The starting design was a 125-residue nanobody (VHH) modelled against a DUF3293 domain-containing protein, possibly just one domain of it. All structures and binding effects here were inferred by computation, not observed.

Target sequence: MSPAEPPPEALRQAFLTTAYGPPGARMRLCPERSRPPSWADRGQSWAIVTAWNPGACRAEHRANLHAHARLLTQVLAARLSPVAARNGTGEWTEEGLLIPGASLKQTLAWTRSFGQEAALWGVGARAALVWRTGRIERGWAVAVTEDPVTESAVAEDEG

Starting nanobody: QVQLVESGGGSVQAGGSLRLSCAASGSTFRKTMMGWFRQAPGKEREGVAALYPWVDLAYYADSVKGRFTVSLDNAKNTVYLQMNSLKPEDTALYYCAAFVAPSGSPGYTRYTVYWGQGTQVTVSA

This is the structural model for those sequences.
């Protein structure tokens, strides 16, 4: 059984090896401190949350877009100014939000209400993987040095 | 650079209807998310209804589903909120908001959000 309820190791490793955040400025959660992402301002809290693929299962694309719109509306109602995020790579890329100013409580609530296994939360370069169970795995937000900026992000960003 | 002007608020008895309008000026209306938010005294602001035109979706808060309808008139750059079967709990200051997606520039770019000044809706028992 799982009385301590640690996450399955394969799922945990998927989160630890994924790049998160705005295209061109993504991070990875690392055990050791290094260069933080440019958006991780000292003393400022932040979250990276997705509404896509609840339960870690691929969902239909329109369902993902609807969930993303729901998340965006809730973040804006909280008077926060999110940044578009793209987490992961290839066909497993998920749209999400980097949410400067988000609290840990808000992050956990979004994780649970959108059926996510975990989300990221941090203050400056200090970061954590926040599991839907409430378990916290601390680490550092470390900038990804080879984060490509794709033309698909350009299509959405031309306003 | 975008200005939003809400109108159509007022006082109405429970069960009544009101139609809010939000006229946008300045930028183009295309590819802009438009929505309605509200804040009652002592409560946090909440999303009420929004249009996400690039995905042809309308969002509604659970508390207003089936009673409120959001719509857009592109020719007039105006978003509407039709509010039917109003309840005293709908009493609030209603804000229109416009959200412009981040630019295509590399790096960190926030959503740009424009807010109106609000229009009061009061629903008496």
């Amino acid at each position: 059984m799982s009385p301590a309820e640690p996450p399955p190791e394969a799922l945990r490793q998927a989160f630890l090896t994924t790049a998160y955040g705005p295209p061109g400025a993504r991070m990875r959660l690392c055990p050791e401190r290094s260069r933080p992402p440019s958006w991780a301002d000292r003393g400022q809290s932040w979250a990276i949350v997705t509404a896509w693929n609840p339960g870690a299962c691929r969902a239909e694309h329109r369902a993902n877009l609807h969930a993303h719109a729901r998340l965006l509306t809730q973040v804006l109602a909280a008077r926060l100014s999110p940044v578009a995020a793209r987490n992961g790579t290839g066909e497993w890329t998920e749209e999400g939000l980097l949410i400067p100013g988000a609290s840990l409580k808000q992050t956990l609530a979004w994780t649970r209400s959108f059926g996510q296994e975990a989300a990221l939360w941090g203050v400056g370069a200090r970061a954590a993987l926040v599991w839907r169970t409430g378990r916290i795995e601390r680490g550092w937000a470390v900038a990804v040095t080879e984060d490509p900026v794709t033309e698909s992000a350009v299509a959405e960003d031309e306003g | 650079q975008v200005q939003l002007v809400e109108s159509g608020g007022g006082s109405v008895q429970a069960g009544g209807s009101l139609r809010l309008s939000c006229a946008a000026s300045g930028s183009t209306f295309r590819k802009t998310m438009m929505g309605w938010f509200r804040q009652a005294p002592g409560k946090e602001r909440e999303g009420v209804a929004a249009l996400y035109p690039w995905v042809d979706l309308a969002y509604y808060a659970d508390s207003v589903k089936g009673r409120f309808t959001v719509s857009l008139d592109n020719a007039k750059n105006t978003v509407y909120l039709q509010m039917n079967s109003l309840k005293p709990e709908d009493t609030a200051l209603y804000y229109c908001a416009a959200f412009v997606a981040p630019s295509g520039s590399p790096g960190y770019t926030r959503y740009t959000v424009y807010w109106g000044q609000g229009t009061q809706v009061t629903v008496s028992a």

Numbering runs sequentially along each chain, with no antibody scheme. The nanobody lay along a target helix, with V55 and L57 of CDR2 near the target's L65 and H66, and its Y52 and Y59 over A69, R70 and T73. Further along, binder residues M33, F37, F99 and V113 covered the target's L72, L76 and A77, while CDR3 reached across to P82, V83 and A84. Each mutant was made from the best design so far, the incumbent, and compared with it.

The first mutant was Y108W in CDR3, and neither it nor the incumbent was predicted to be the better binder. The tyrosine had rested against the target's W39, V83 and L98. In a shifted pose the tryptophan lay on P22 and P23 instead, and the binder's R110 left the target's P100. One nonpolar patch seems to have been traded for another, and Y108 stayed.

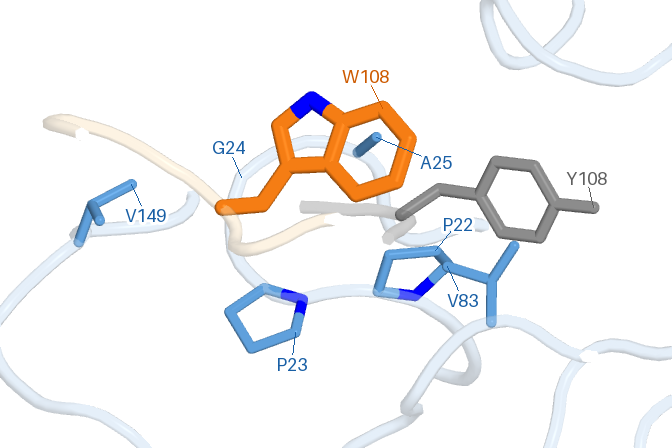
Y108W near target P22, P23 and V83, with the old binder laid onto the new pose; in the close-ups the old side chain is gray, the new one orange and target residues blue. The close-ups each come from a single predicted structure, whose polar contacts are dashed; a bond that most other predictions lack is treated as absent in the text.

With Y111V, also in CDR3, predicted affinity decreased. Y111 had covered the target's P82 and A84 and made a backbone-to-backbone hydrogen bond with P82. Valine only grazed S81 to V83, the pose moved, and the binder's V55 came off L65. A short, branched side chain probably could not span the surface that the ring had covered.

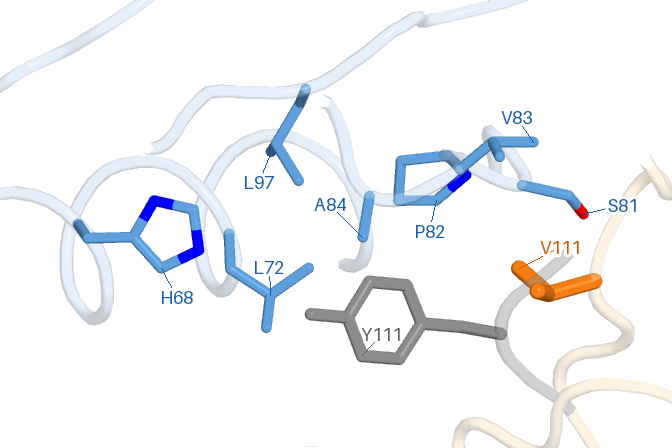
Y111V with target S81, P82, V83 and A84.

With V113M, late in CDR3, the binder appeared to bind less tightly in the prediction. Valine had sat against the target's L76. The mutant could not be placed reliably, so the idea that the longer methionine crowded this spot is only a guess.

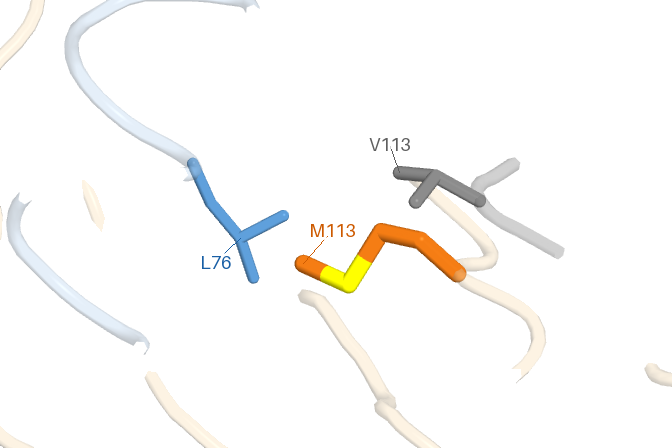
V113M beside target L76.

L57I in CDR2 made the predicted interaction much stronger. Both isomers touched the same target residues, L65 and H66, but the pose changed. The binder's Y52 took over from M33 against L72, and framework W115 gained contact with L76. Isoleucine branches closer to the backbone, which may have seated the nanobody better along the helix. This became the incumbent.

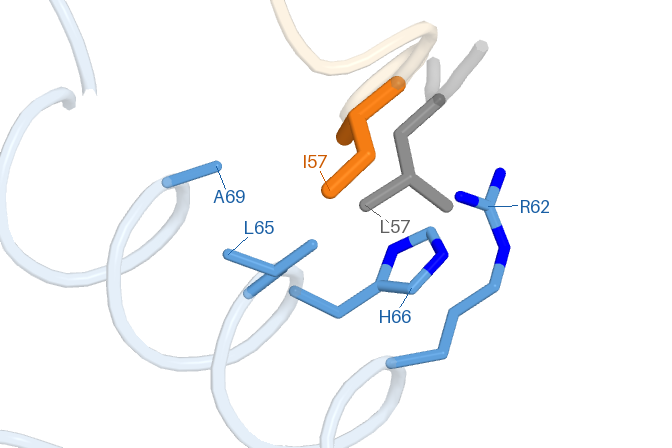
L57I with target R62, L65, H66 and A69.

K31R in CDR1 together with D56G in CDR2 made a much poorer binder by prediction. Position 31 only skimmed the target's acidic C-terminal tail as either lysine or arginine. D56 had hydrogen-bonded through its backbone to the target's R62, which glycine hardly reached. The pose shifted and the binder's Y52 lost a hydrogen bond to T73, although new contacts formed with L72, R62 and S81. Glycine may have loosened CDR2, but neither mutation was tested alone.

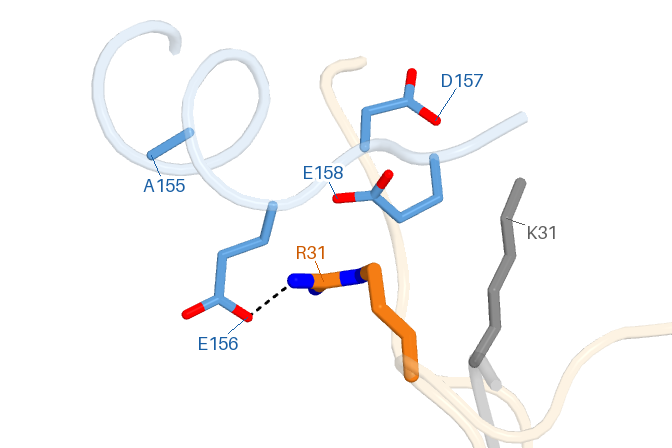
K31R beside target A155 to E158.

T32V in CDR1 was paired with Y52F in CDR2, and this mutant was predicted to bind better than the incumbent. T32 had made no lasting contact, while valine brushed the target's L72 and V154. F52 kept the ring against A69 and L72 but gave up the hydrogen bonds to T73 and the A69 backbone. The binder's Q39 also lost its bond to R79. Both mutations replace a hydroxyl-bearing side chain with a nonpolar one, which plausibly suited these hydrophobic neighbours, though the credit cannot be divided. Both were carried forward.

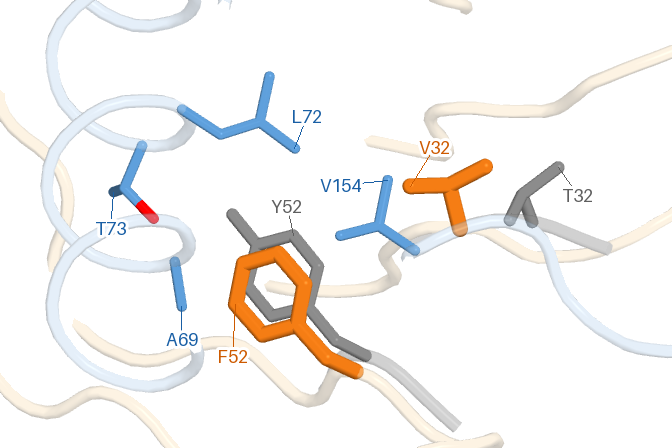
Y52F and T32V with target A69, L72, T73 and V154.

For M33V in CDR1, computed affinity fell sharply. Methionine had only lightly touched the target's L76, and valine made no regular contact. The larger changes were in CDR3, where F99 left the target's P82, Y111 left A84 and V113 left L76, while R110 and Y111 found other contacts. M33 may have been supporting that loop from beneath, a role that a list of direct contacts would miss. The methionine stayed.

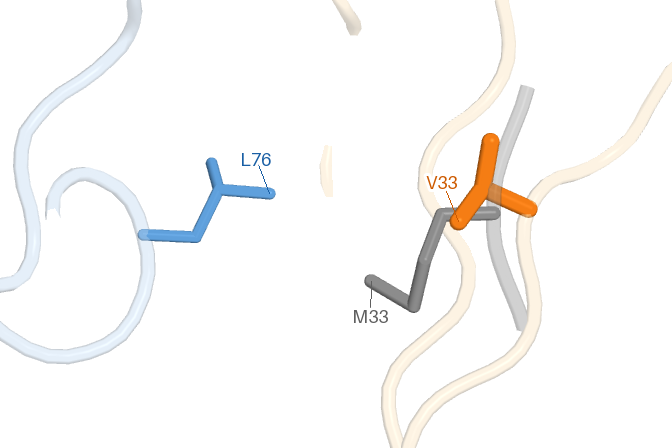
M33V near target L76.

With Y111F, the modelled binder appeared to hold the target just as tightly. In this incumbent, Y111 lay on the target's A84 and hydrogen-bonded to S152. Phenylalanine lost that bond but covered both V83 and A84. Taken with the valine result, this suggested that the ring mattered more than the hydroxyl. The incumbent was unchanged.

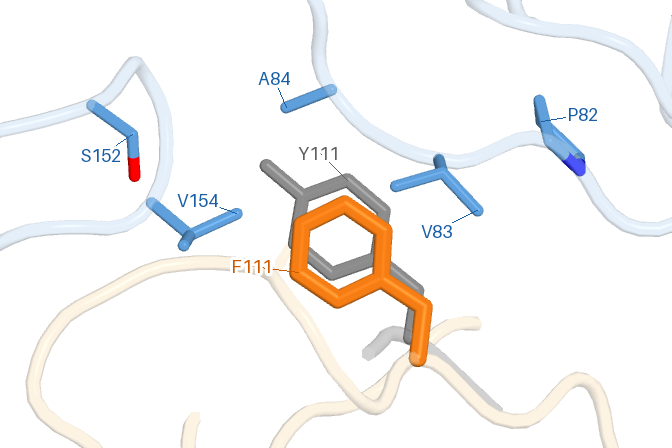
Y111F with target P82, V83, A84 and S152.

T109I in CDR3 left the predicted interaction neither stronger nor weaker. Both residues made only glancing contact with the target's V83 and A84, so the added hydrophobic surface apparently had little to bury itself against.

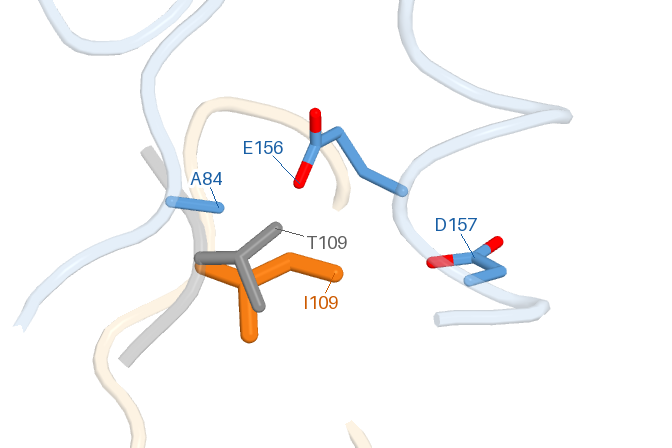
T109I near target A84, E156 and D157.

A58I in CDR2 gave what was computed to be an equivalent binder. Isoleucine, like alanine, scarcely met the target's H66. Although it sits between two interface residues, this side chain probably faced away from the helix.

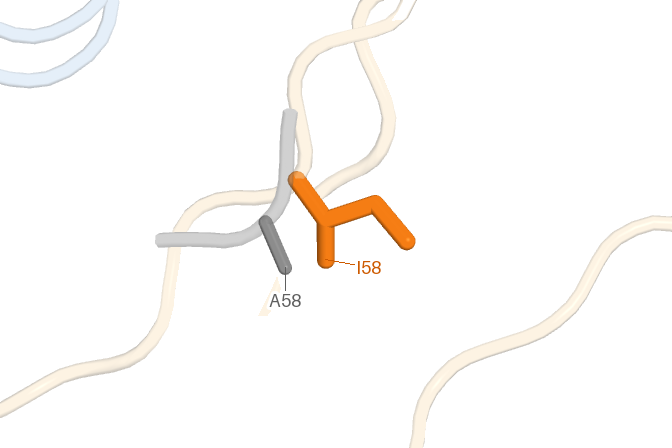
A58I, with no target residue close enough to draw.

The next mutant combined W54G in CDR2 with F99L and S103R in CDR3, and it was predicted to outdo the incumbent. W54 had lain across the target's V154 to E156, whereas glycine just skirted the tail. L99 kept the contacts with L72 and L76 but let go of P82. Position 103, previously out of steady contact, now formed a salt bridge with E158.

Elsewhere, the binder's Y108 gained contact with the target's P23, Y111 settled on P82, and T109 made a backbone-to-backbone hydrogen bond with A84. A smaller residue at 99 may have let CDR3 sit closer, and arginine complements an acidic tail, but no mutant separated the three. All went into the new incumbent.

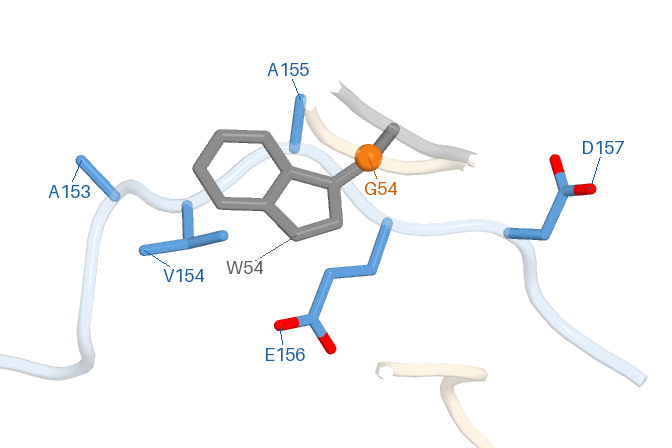
W54G beside target A153 to D157.

With P53Y and A58Y, both in CDR2, predicted affinity matched the incumbent's. Proline had rested on the target's D157, while Y53 found no stable partner, and Y58 stayed at the fringe of H66. The binder's V55 contact with L65 and the R103 salt bridge both disappeared, hinting that neither was essential. The pair was not kept.

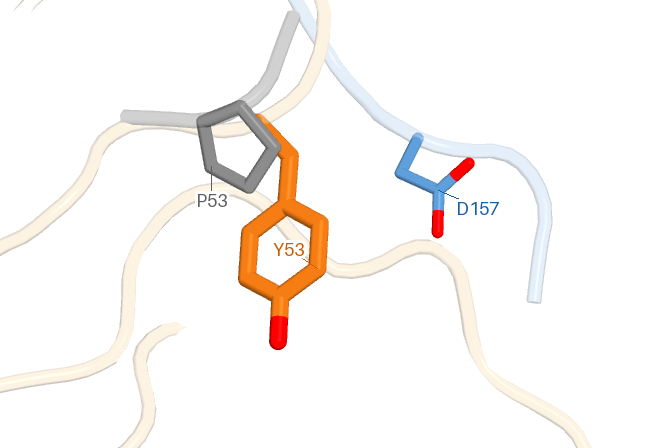
P53Y near target D157.

With V100F in CDR3, binding appeared equally tight in the model. Neither side chain engaged the target consistently, and the binder's Y108 lost its P23 contact at no evident cost. The extra bulk seemed to have nothing to act on.

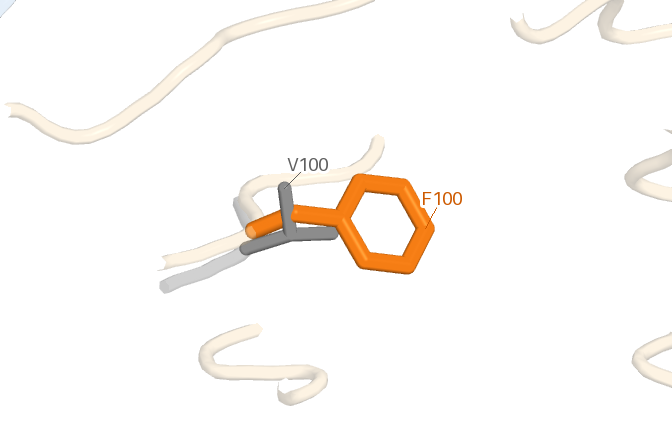
V100F, with no target residue near enough to be shown.

Y111F, tried on this newer incumbent, neither strengthened nor weakened the predicted interaction. The ring kept the target's P82 and A84 and added V83, while the binder's R30 stopped leaning on E158. Again the hydroxyl looked optional, and tyrosine remained.

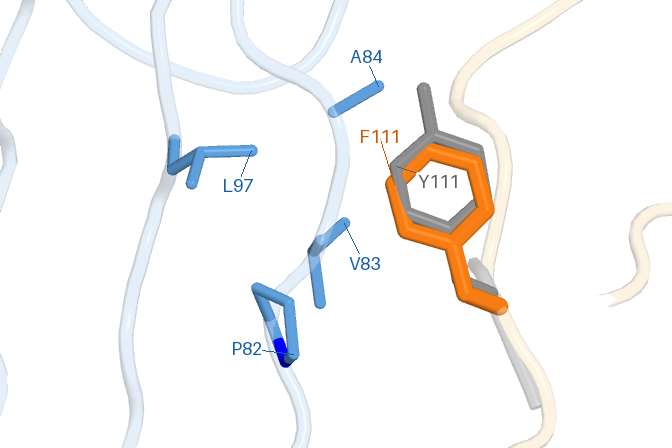
Y111F with target P82, V83, A84 and L97.

Combining R110K with Y111F produced a binder expected to be on a par with the incumbent. Arginine had lain against the target's V83, which lysine only brushed, and F111 covered P82 to A84 as before. The binder's R30 and Y108 lost contact with E158 and P23 respectively. Since Y111F alone had been neutral, arginine seemed to offer little over lysine here.

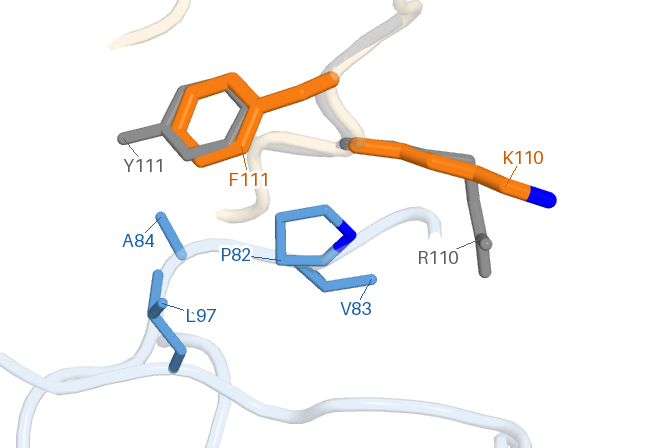
R110K and Y111F with target P82, V83, A84 and L97.

Between the incumbent and R30E in CDR1, the prediction favored neither. R30 had formed salt bridges with the target's E151 and E156, hydrogen-bonded to the V154 backbone and touched E158. Glutamate kept none of this. The pose shifted, and the binder also lost the R103 salt bridge and the V55 backbone bond to R62. The contacts do not explain why reversing the charge was tolerated, though exposed ion pairs on a possibly flexible tail are often worth little.

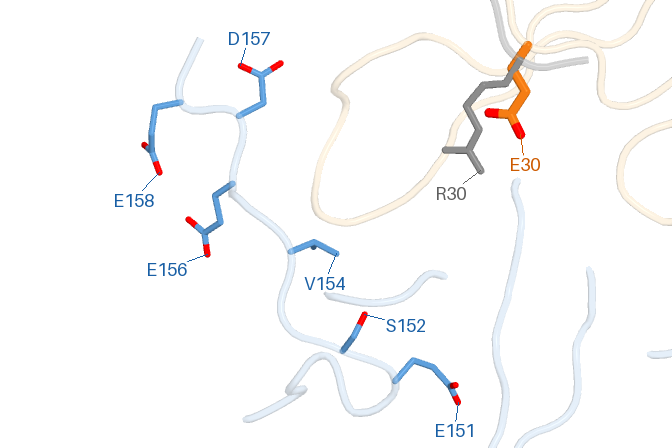
R30E with target E151, V154, E156 and E158.

For R30G with P106S in CDR3, computed affinity was again level with the incumbent's. Glycine gave up the arginine's contacts with the tail and the pose moved, while position 106 had no persistent contact as proline or serine. As with glutamate, this suggested that R30's many interactions contributed little overall.

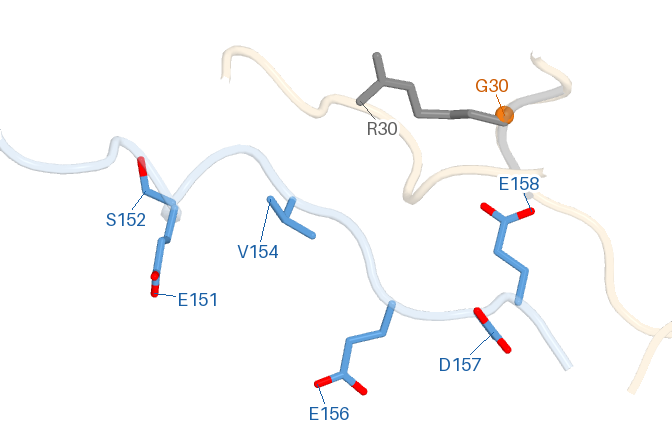
R30G with target E151, V154, E156 and E158.

The best design overall therefore carried T32V, Y52F, W54G, L57I, F99L and S103R. It was predicted to bind far better than the starting nanobody, with a confidently modelled interface.

Final nanobody: QVQLVESGGGSVQAGGSLRLSCAASGSTFRKVMMGWFRQAPGKEREGVAALFPGVDIAYYADSVKGRFTVSLDNAKNTVYLQMNSLKPEDTALYYCAALVAPRGSPGYTRYTVYWGQGTQVTVSA

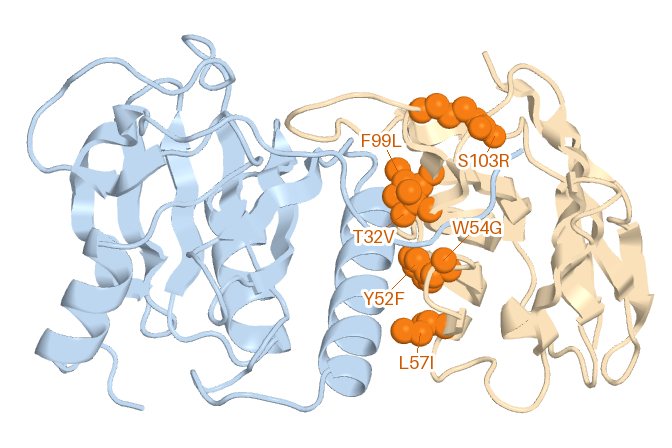
The whole final complex, with the target pale blue, the binder pale orange and the side chains that differ from the start as orange spheres.

For this target, the predictions favor close, mostly nonpolar coverage of the helix from L65 to A77. On the binder, that meant isoleucine at 57 against L65 and H66, the only single mutation predicted to help, with aromatic rings at 52, 59 and 37 following the helix. L99, V113 and W115 surrounded the target's L76. They also favor keeping methionine at 33 and a ring, either tyrosine or phenylalanine, at 111 over the target's P82 to A84. V32, F52, G54, L99 and R103 were supported only in their combinations.

The predictions argue against valine at binder positions 33 or 111, the K31R and D56G pair and, less certainly, methionine at 113. Added bulk at 58, 100 or 109 brought no computed gain. Salt bridges to the target's acidic tail could be lost without a predicted penalty, so the fit along the helix and its neighbouring strand looks like the better place to spend effort.